# A two-helix minibinder on the gp53-like domain-containing protein of *Escherichia coli*

The target is the gp53-like domain-containing protein from *Escherichia coli*: MTAINSPPLCRGGRIFTDFAMCNLFSKNLGLGGAAKLDAASASFGENGWMRLPVLLGTDKKTLIIQWAYGTAGGSNSTGLVCNFPFTFPNQVFTVMTGNVDQTYTSTSIPGAIGFCNVTRASIIAKSTLSSSEQFYYLAIGY

The starting binder is a 69-residue minibinder: GYLPISPGSREARMFRMIFTQVARVYNRFFRDDPEFLESFKRSLREAAEQLGLSPESAVRIFEEALRNS

This is the structural model for those sequences.
């Protein structure tokens, strides 16, 4: 059976199953936008994400939280592109970064990580140290 | 049953970091929206269950982050 012939199956993040029917029932019953929230989902690990259906006022939105492990360029570089696990469909509200140095000692401090050029898919990241460094980044959006 | 999220665990530290940022987004953009908080907690419970983690632990960590924000 192909995905096109299957009753209400997800295909590449496009879901057109019974959503129109649920929306019709909500309208006919006078229910607000919160009556039919999508299911939450998550992928937990060093690189991961959460998709959390929420209400923003009366609007149904899916809040997306993504985090990933990446490499920041050295201080003299133009920085390195660091992708989110998947592209935010609409907007990024905030990005947070943190350096990771498994060899950190009391006499060594990892470089600070700066980032710029935030898009729905990526950031560009750079360390204050002359060498490239690994780091974690977290983005929240929808 | 679901696994509790121990306060000193890697999962707890990660959720505290994540939920601190969610609390900041809420306070900055959606302040005083009880529908957001209730729907977020409902969805957080579902996500925790999919991960095999205690939904009560996950919500408790979020509520702490919100109080501290």

Every structure and every effect on binding described here is computed, read from a model's prediction of the interface, and none has been measured.

## The loop and the outer face of helix 2

The first step makes three substitutions in the binder: Phe30 to Tyr, Leu44 to Ile and Gln50 to Ser. Phe30, in the loop between the helices, rests against target Leu56 and Phe93. Leu44, on helix 2, only grazes target Leu52. Gln50, further along that helix, hydrogen-bonds to the backbone of target Ala40 and lies against Ser41. Computed binding goes down by a large margin, so the starting design remains the current lead. Tyr30 keeps Leu56 but loses Phe93, Ile44 sits more firmly on Leu52, and Ser50 loses its hydrogen bond. The whole binder also shifts, and helix 1 gives up contacts with target Ile65, Leu138 and Ile140. Serine is probably too short to replace Gln50, though the three effects cannot be separated.

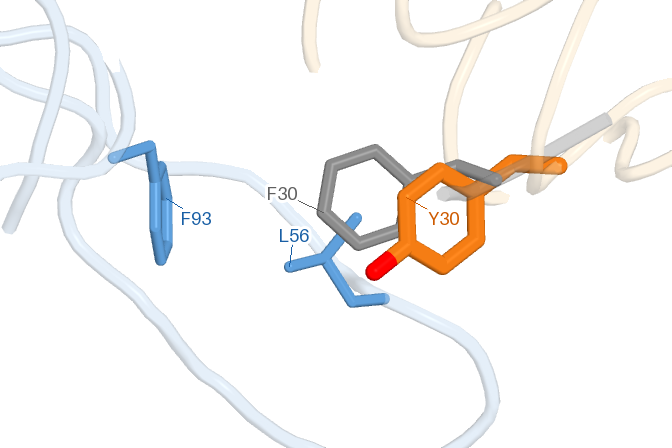
Phe30 to Tyr in close-up, with the old side chain in gray, the new one in orange, and target Leu56 and Phe93 in blue. Each close-up shows one of several predicted models, with close polar atoms joined by dashes; the description keeps to bonds found in a majority of the models.

The second step changes Ser39 to Thr and Leu51 to Glu, both on helix 2. Ser39 touches target Val54 and Leu55 and hydrogen-bonds to the backbone of Leu55; Leu51 lies on Ala42 and Phe44. Together they are expected to enhance affinity, and this design becomes the current lead. Thr39 keeps everything Ser39 had and adds target Ala34 and Leu37. Glu51 keeps its two neighbors, adds Ser43, and gains a hydrogen bond to the backbone of Phe44. Threonine's extra methyl group and glutamate's polar end plausibly explain these gains, but the pair was tested only together.

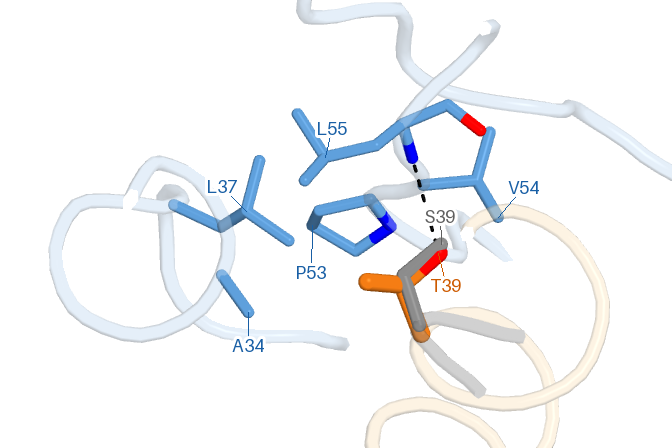
Ser39 to Thr beside target Ala34, Leu37, Pro53, Val54 and Leu55.

In the third step, Phe29 becomes Tyr and Phe30 becomes His. Phe29, at the end of helix 1, has no lasting contact with the target in the current lead, while Phe30 still covers target Leu56 and Phe93. The variant scores below the current lead, which is kept. Tyr29 gains no contact, and His30 holds Leu56 but not Phe93, the same loss seen with Tyr30. A more polar ring seems less suited to this greasy patch.

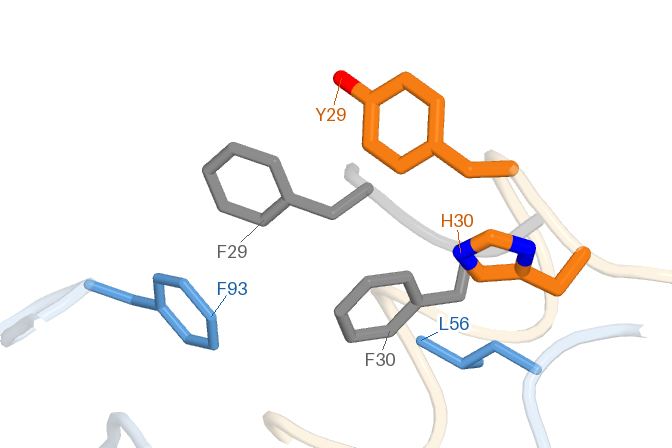
Phe30 to His and Phe29 to Tyr near target Leu56 and Phe93.

## Helix 2 over the hydrophobic strands

Next come Glu35 to Arg, Ser43 to Arg and Ala47 to Asp. Glu35 lies against target Leu55. Ser43 sits on Leu52 and Pro53 and hydrogen-bonds to the backbone of Pro53. Ala47 makes only light contact with Ala40, Ser41, Ala42, Phe44 and Leu52. The combination is predicted to be severely harmful, and the current lead stands. The model does not settle on a placement for the variant, so its new contacts are unknown. Bulky, charged arginine is a plausible misfit where a small serine sat, but no single substitution can be blamed.

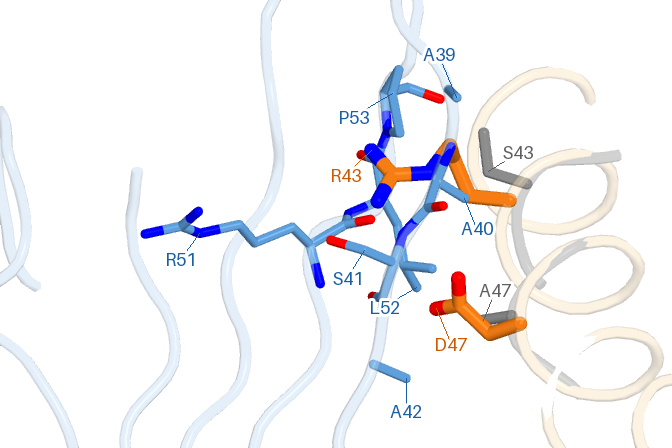
Ser43 to Arg and Ala47 to Asp, laid onto the earlier design's pose, with target Ala39 to Ala42 and Arg51 to Pro53.

The fifth step pairs Glu35 to Asp with Phe40 to His. Glu35 again touches target Leu55, and Phe40 fills a space lined by Leu52, Val54 and Leu63. The modelled interface deteriorates sharply; the current lead is unchanged. Again no dependable arrangement emerges. Histidine is more polar than phenylalanine, which likely counts against it among these aliphatic side chains.

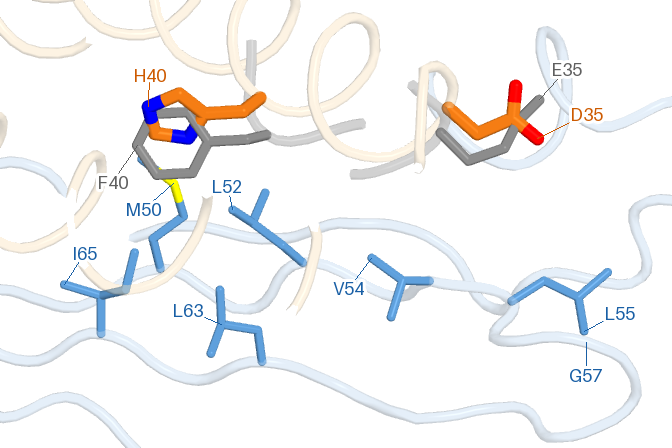
Phe40 to His and Glu35 to Asp, with target Met50, Leu52, Val54, Leu55, Gly57, Leu63 and Ile65.

Met14 to Ser and Phe36 to Glu follow. Met14, on helix 1, leans on target Trp67; Phe36, on helix 2, covers Val54 and Leu63. This pair is expected to reduce affinity greatly and is not carried forward. The model finds no reliable placement here either. A negative charge in place of Phe36 would face a hydrophobic surface, a likely part of the problem, though losing Met14 may also matter.

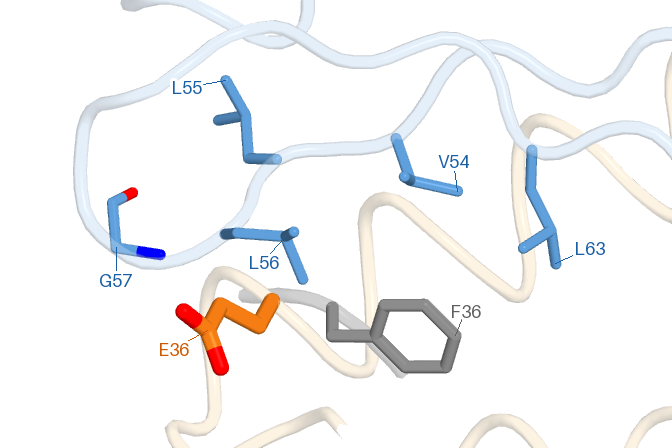
Phe36 to Glu, laid onto the earlier design's pose, near target Val54, Leu55, Leu56, Gly57 and Leu63.

## The start of helix 1 and the far end of helix 2

The seventh step replaces Arg10 with Met, Glu46 with Asn and Glu51 with Ser. Arg10 has no lasting target contact in the current lead. Glu46 touches target Ala40 and hydrogen-bonds to its backbone, while Glu51 contacts Ala42, Ser43 and Phe44 and hydrogen-bonds to the backbone of Phe44. The variant falls below the current lead, which is retained. Met10 merely brushes target Gln102, Asn46 keeps only a light touch on Ala40, and Ser51 keeps only Phe44. Both hydrogen bonds disappear, probably because the new side chains are shorter.

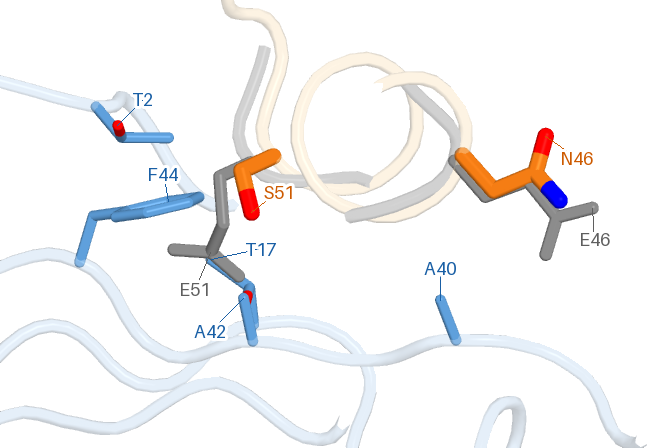
Glu51 to Ser and Glu46 to Asn, with the old binder laid onto the new pose, near target Thr2, Thr17, Ala40, Ala42 and Phe44.

Arg10 to Gln and Glu35 to Gln come together in the eighth step. Arg10 is free of the target, and Glu35 rests on target Leu55. The pair is predicted to be harmless, neither better nor worse, and the current lead is not replaced. Gln10 stays free and Gln35 stays on Leu55, which suggests that this contact does not depend on a negative charge.

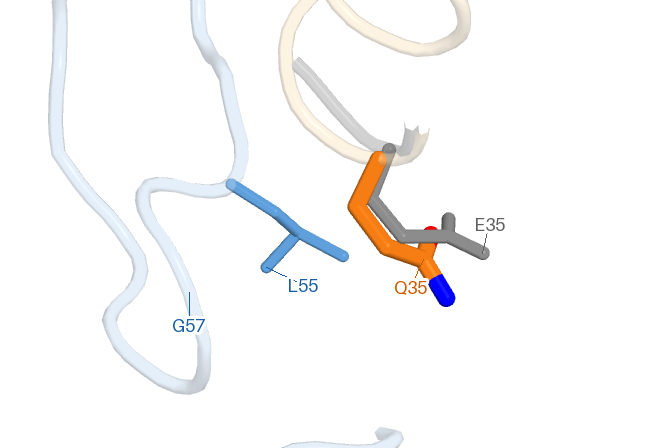
Glu35 to Gln beside target Leu55 and Gly57.

Another step joins Arg10 to Lys with Ala47 to Tyr. Arg10 is still without a partner, and Ala47 has its light contacts with target Ala40, Ser41, Ala42, Phe44 and Leu52. Computed binding drops heavily, and the current lead holds. Tyr47 presses on Ala42 and Met50, but Glu46 loses its hydrogen bond to the backbone of Ala40 and Glu51 loses Ala42. Lys10 touches nothing, so crowding by the large tyrosine is the likelier cause.

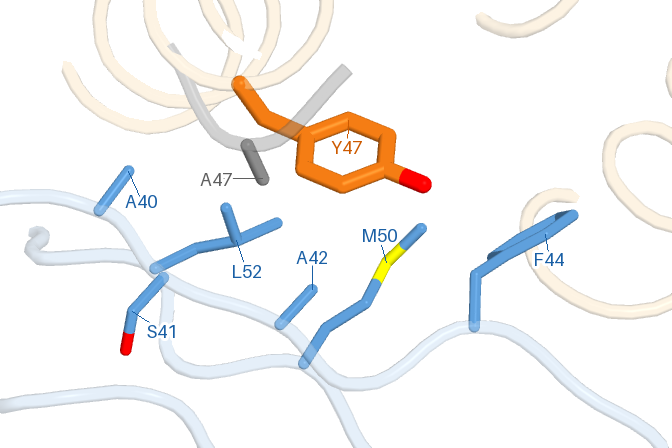
Ala47 to Tyr among target Ala40, Ser41, Ala42, Phe44, Met50 and Leu52.

The tenth step tries Ala47 to Tyr again, now with Phe15 to Tyr. Phe15, on helix 1, lies against target Phe44 and Met50; Ala47 is as before. The result is far below the current lead, which stays. No trustworthy pose is available, so the contacts explain nothing directly. Tyrosine's bulk at position 47 remains a reasonable suspect, with the part played by Tyr15 unresolved.

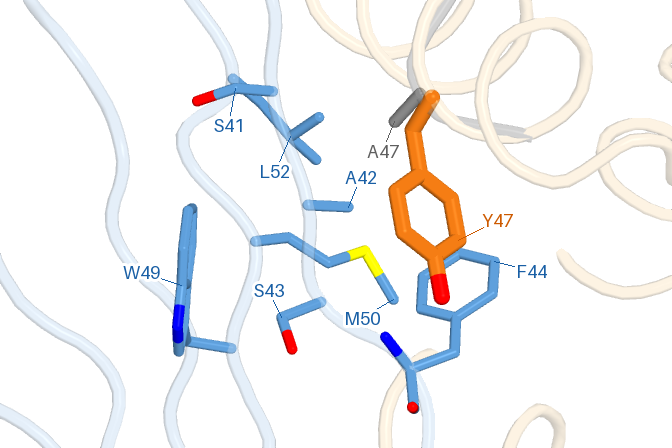
Ala47 to Tyr, laid onto the earlier design's pose, near target Ser41 to Phe44 and Trp49, Met50 and Leu52.

Three substitutions follow: Arg10 to Lys, Phe36 to Leu and Ala47 to Gln. Arg10 is idle, Phe36 covers target Val54 and Leu63, and Ala47 sits lightly over the Ala40 to Ala42 stretch, Phe44 and Leu52. The set is predicted to be strongly harmful and is dropped. The model offers no settled geometry. Leucine lacks the aromatic ring of Phe36, which may cost contact, but Gln47 could be equally responsible.

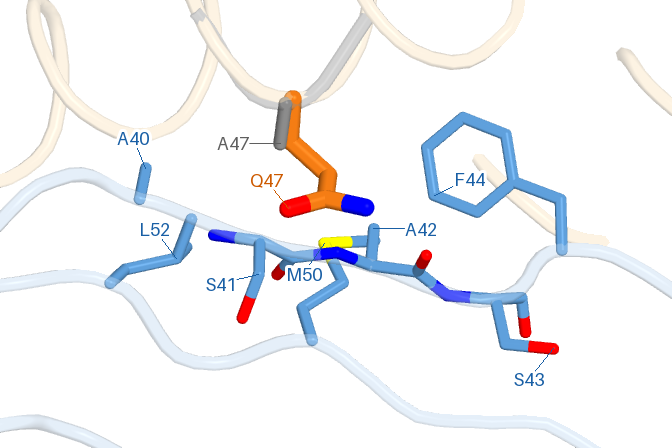
Ala47 to Gln, laid onto the earlier design's pose, near target Ala40 to Phe44, Met50 and Leu52.

## Both helices across the sheet

The twelfth step combines Phe15 to Trp, Ser43 to Val and Gln50 to His. Phe15 contacts target Phe44 and Met50, Ser43 hydrogen-bonds to the backbone of Pro53, and Gln50 does the same with Ala40. The modelled interface worsens by a wide margin, leaving the current lead in place. The new contacts cannot be read with confidence. Valine's side chain cannot form a hydrogen bond, so the link to Pro53 is probably lost, whatever the other two contribute.

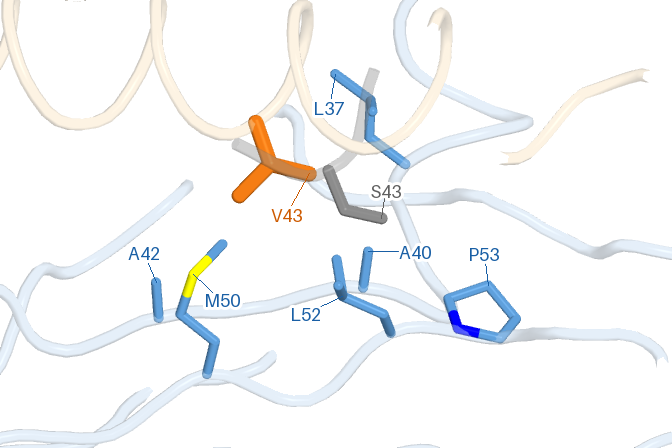
Ser43 to Val near target Leu37, Ala40, Ala42, Met50, Leu52 and Pro53.

Ala47 to Leu is then paired with Glu51 to Asp. Ala47 has only glancing contacts, while Glu51 holds target Ala42, Ser43 and Phe44 and the backbone of Phe44. This variant is expected to reduce affinity, and the current lead survives. Leu47 makes firm contact with Ala40, Ser41, Ala42, Phe44, Met50 and Leu52, yet Asp51 keeps only Phe44, and Glu46 loses its hydrogen bond to Ala40. The added hydrophobic contact apparently does not repay the lost polar ones.

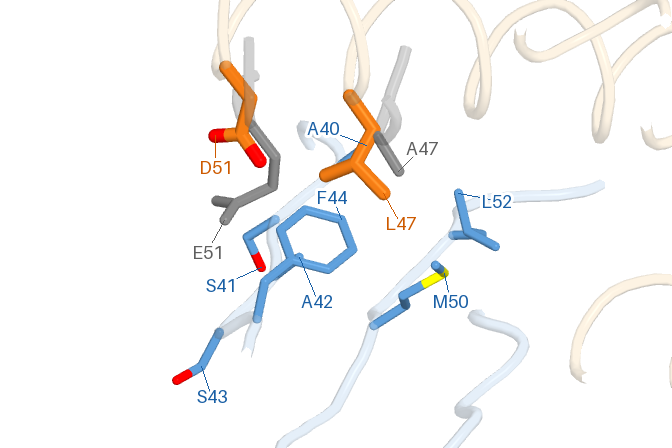
Ala47 to Leu and Glu51 to Asp, with target Ala40 to Phe44, Met50 and Leu52.

The fourteenth step brings Ser43 to Gly, Leu44 to Ile and Leu53 to Phe. Ser43 sits on target Leu52 and Pro53 with its hydrogen bond, Leu44 lightly meets Met50 and Leu52, and Leu53, in the tail after helix 2, lies on Phe44. Computed binding falls steeply, so the current lead continues. Gly43 has only faint contact with Ala40 and Leu52, Ile44 loses Met50, and Phe53 keeps Phe44. Glycine has no side chain to bond with Pro53, a likely contributor.

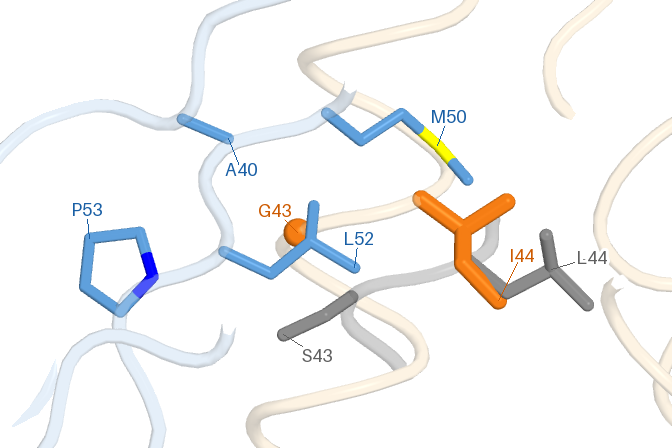
Ser43 to Gly and Leu44 to Ile near target Ala40, Met50, Leu52 and Pro53.

Leu44 to Asn and Gln50 to Ile are next. Leu44 lightly touches target Met50 and Leu52; Gln50 contacts Ser41 and hydrogen-bonds to the backbone of Ala40. The pair scores far below the current lead and goes no further. Ile50 keeps Ser41 but loses the hydrogen bond, as a purely hydrocarbon side chain must. Asn44 retains a trace of Leu52, and Phe15 and Phe19 both leave Met50.

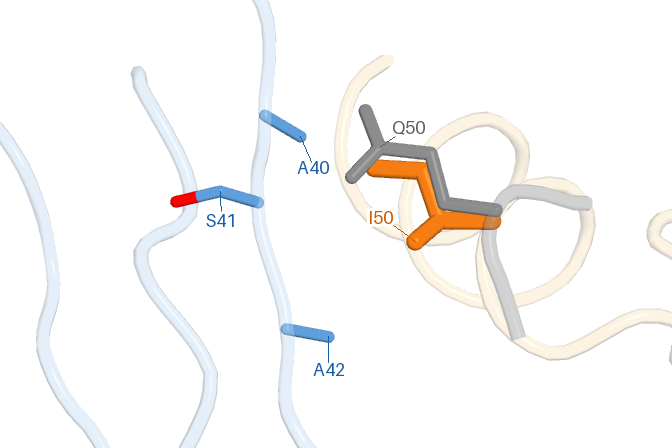
Gln50 to Ile beside target Ala40, Ser41 and Ala42.

The sixteenth step changes Arg10 to Asn, Phe40 to Tyr and Ser43 to Tyr. Arg10 is unengaged, Phe40 fills the space among target Leu52, Val54 and Leu63, and Ser43 holds Leu52 and Pro53. A large loss of affinity is predicted, and the current lead is kept. The pose is too uncertain to describe. Tyr40 adds polarity to a hydrophobic site and Tyr43 adds bulk, and either could plausibly hurt.

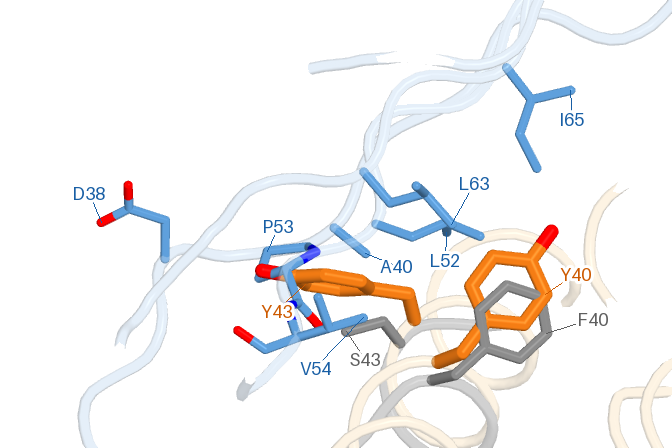
Ser43 to Tyr and Phe40 to Tyr, laid onto the earlier design's pose, with target Asp38, Ala40, Leu52, Pro53, Val54, Leu63 and Ile65.

The seventeenth step makes Gln21 to Glu, Glu35 to Gln and Ala48 to Met. Gln21, on helix 1, touches target Met96 and Leu138; Glu35 lies on Leu55; Ala48, on helix 2, barely reaches Phe44. The trio is predicted to be helpful, and it replaces the current lead. Glu21 and Gln35 keep their contacts, Met48 settles firmly on Phe44, and Val25 gains Phe93, although Phe15 and Phe19 lose Met50. Methionine's longer nonpolar side chain suits Phe44 and may help, but the substitutions were not tested singly.

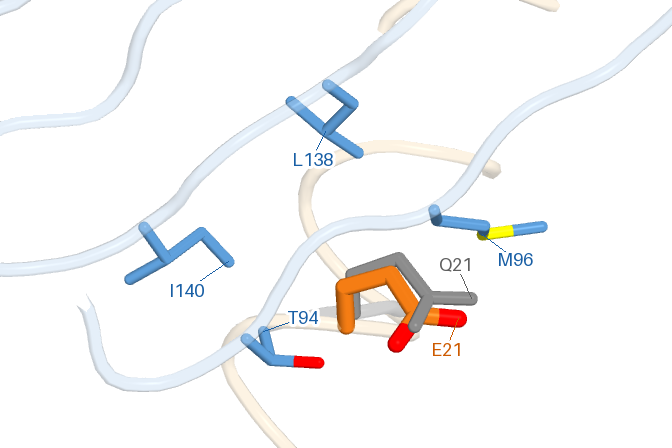
Gln21 to Glu near target Thr94, Met96, Leu138 and Ile140.

The best design overall is this one, which carries Glu21, Gln35, Thr39, Met48 and Glu51 and is predicted to bind better than the start: GYLPISPGSREARMFRMIFTEVARVYNRFFRDDPQFLETFKRSLREAMEQEGLSPESAVRIFEEALRNS

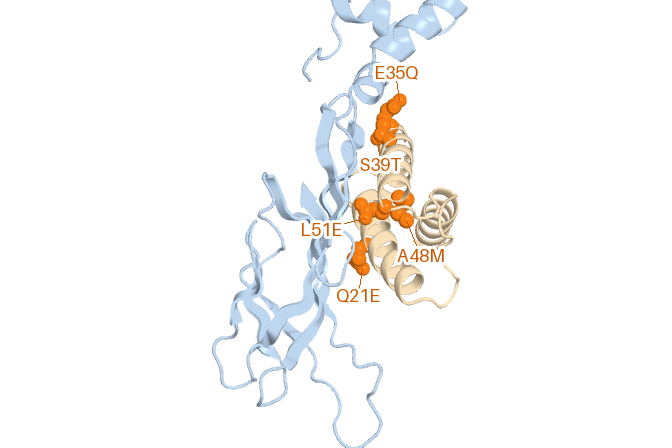
The whole final complex, with the target in pale blue, the binder in pale orange, and the side chains that differ from the start as orange spheres.

## What this target wants from a binder

The predictions favor a hydrophobic core with polar anchors around it. On helix 1, Ile18, Val22, Val25 and Phe29 meet target residues such as Ile65, Phe93 and Ile140. Phe30, Phe36 and Phe40 cover Leu52, Val54, Leu56, Leu63 and Phe93. Every replacement tried at those three positions came with a predicted loss, so keeping phenylalanine is the safer choice, though each was tested in company.

Position 43 favors a small side chain that can hydrogen-bond to the backbone of Pro53: Arg, Val, Gly and Tyr all appeared in much weaker variants. Thr39 adds contact while keeping its bond to Leu55. Gln50 and Glu46 reach the backbone of Ala40, and shorter or nonpolar replacements lose that link. At position 51, Glu appears in both improved designs, while Ser and Asp accompany losses.

Ala47 is best left small, since Asp, Tyr, Gln and Leu all coincide with poorer predictions. One turn away is not the same: Met48 fits well against Phe44. Position 35 tolerates Gln, and position 10, which has no lasting contact in the improved designs, seems to matter little. Above all, the predictions warn against putting charge or extra polarity into the phenylalanine-lined core, and against trading backbone hydrogen bonds for bulk.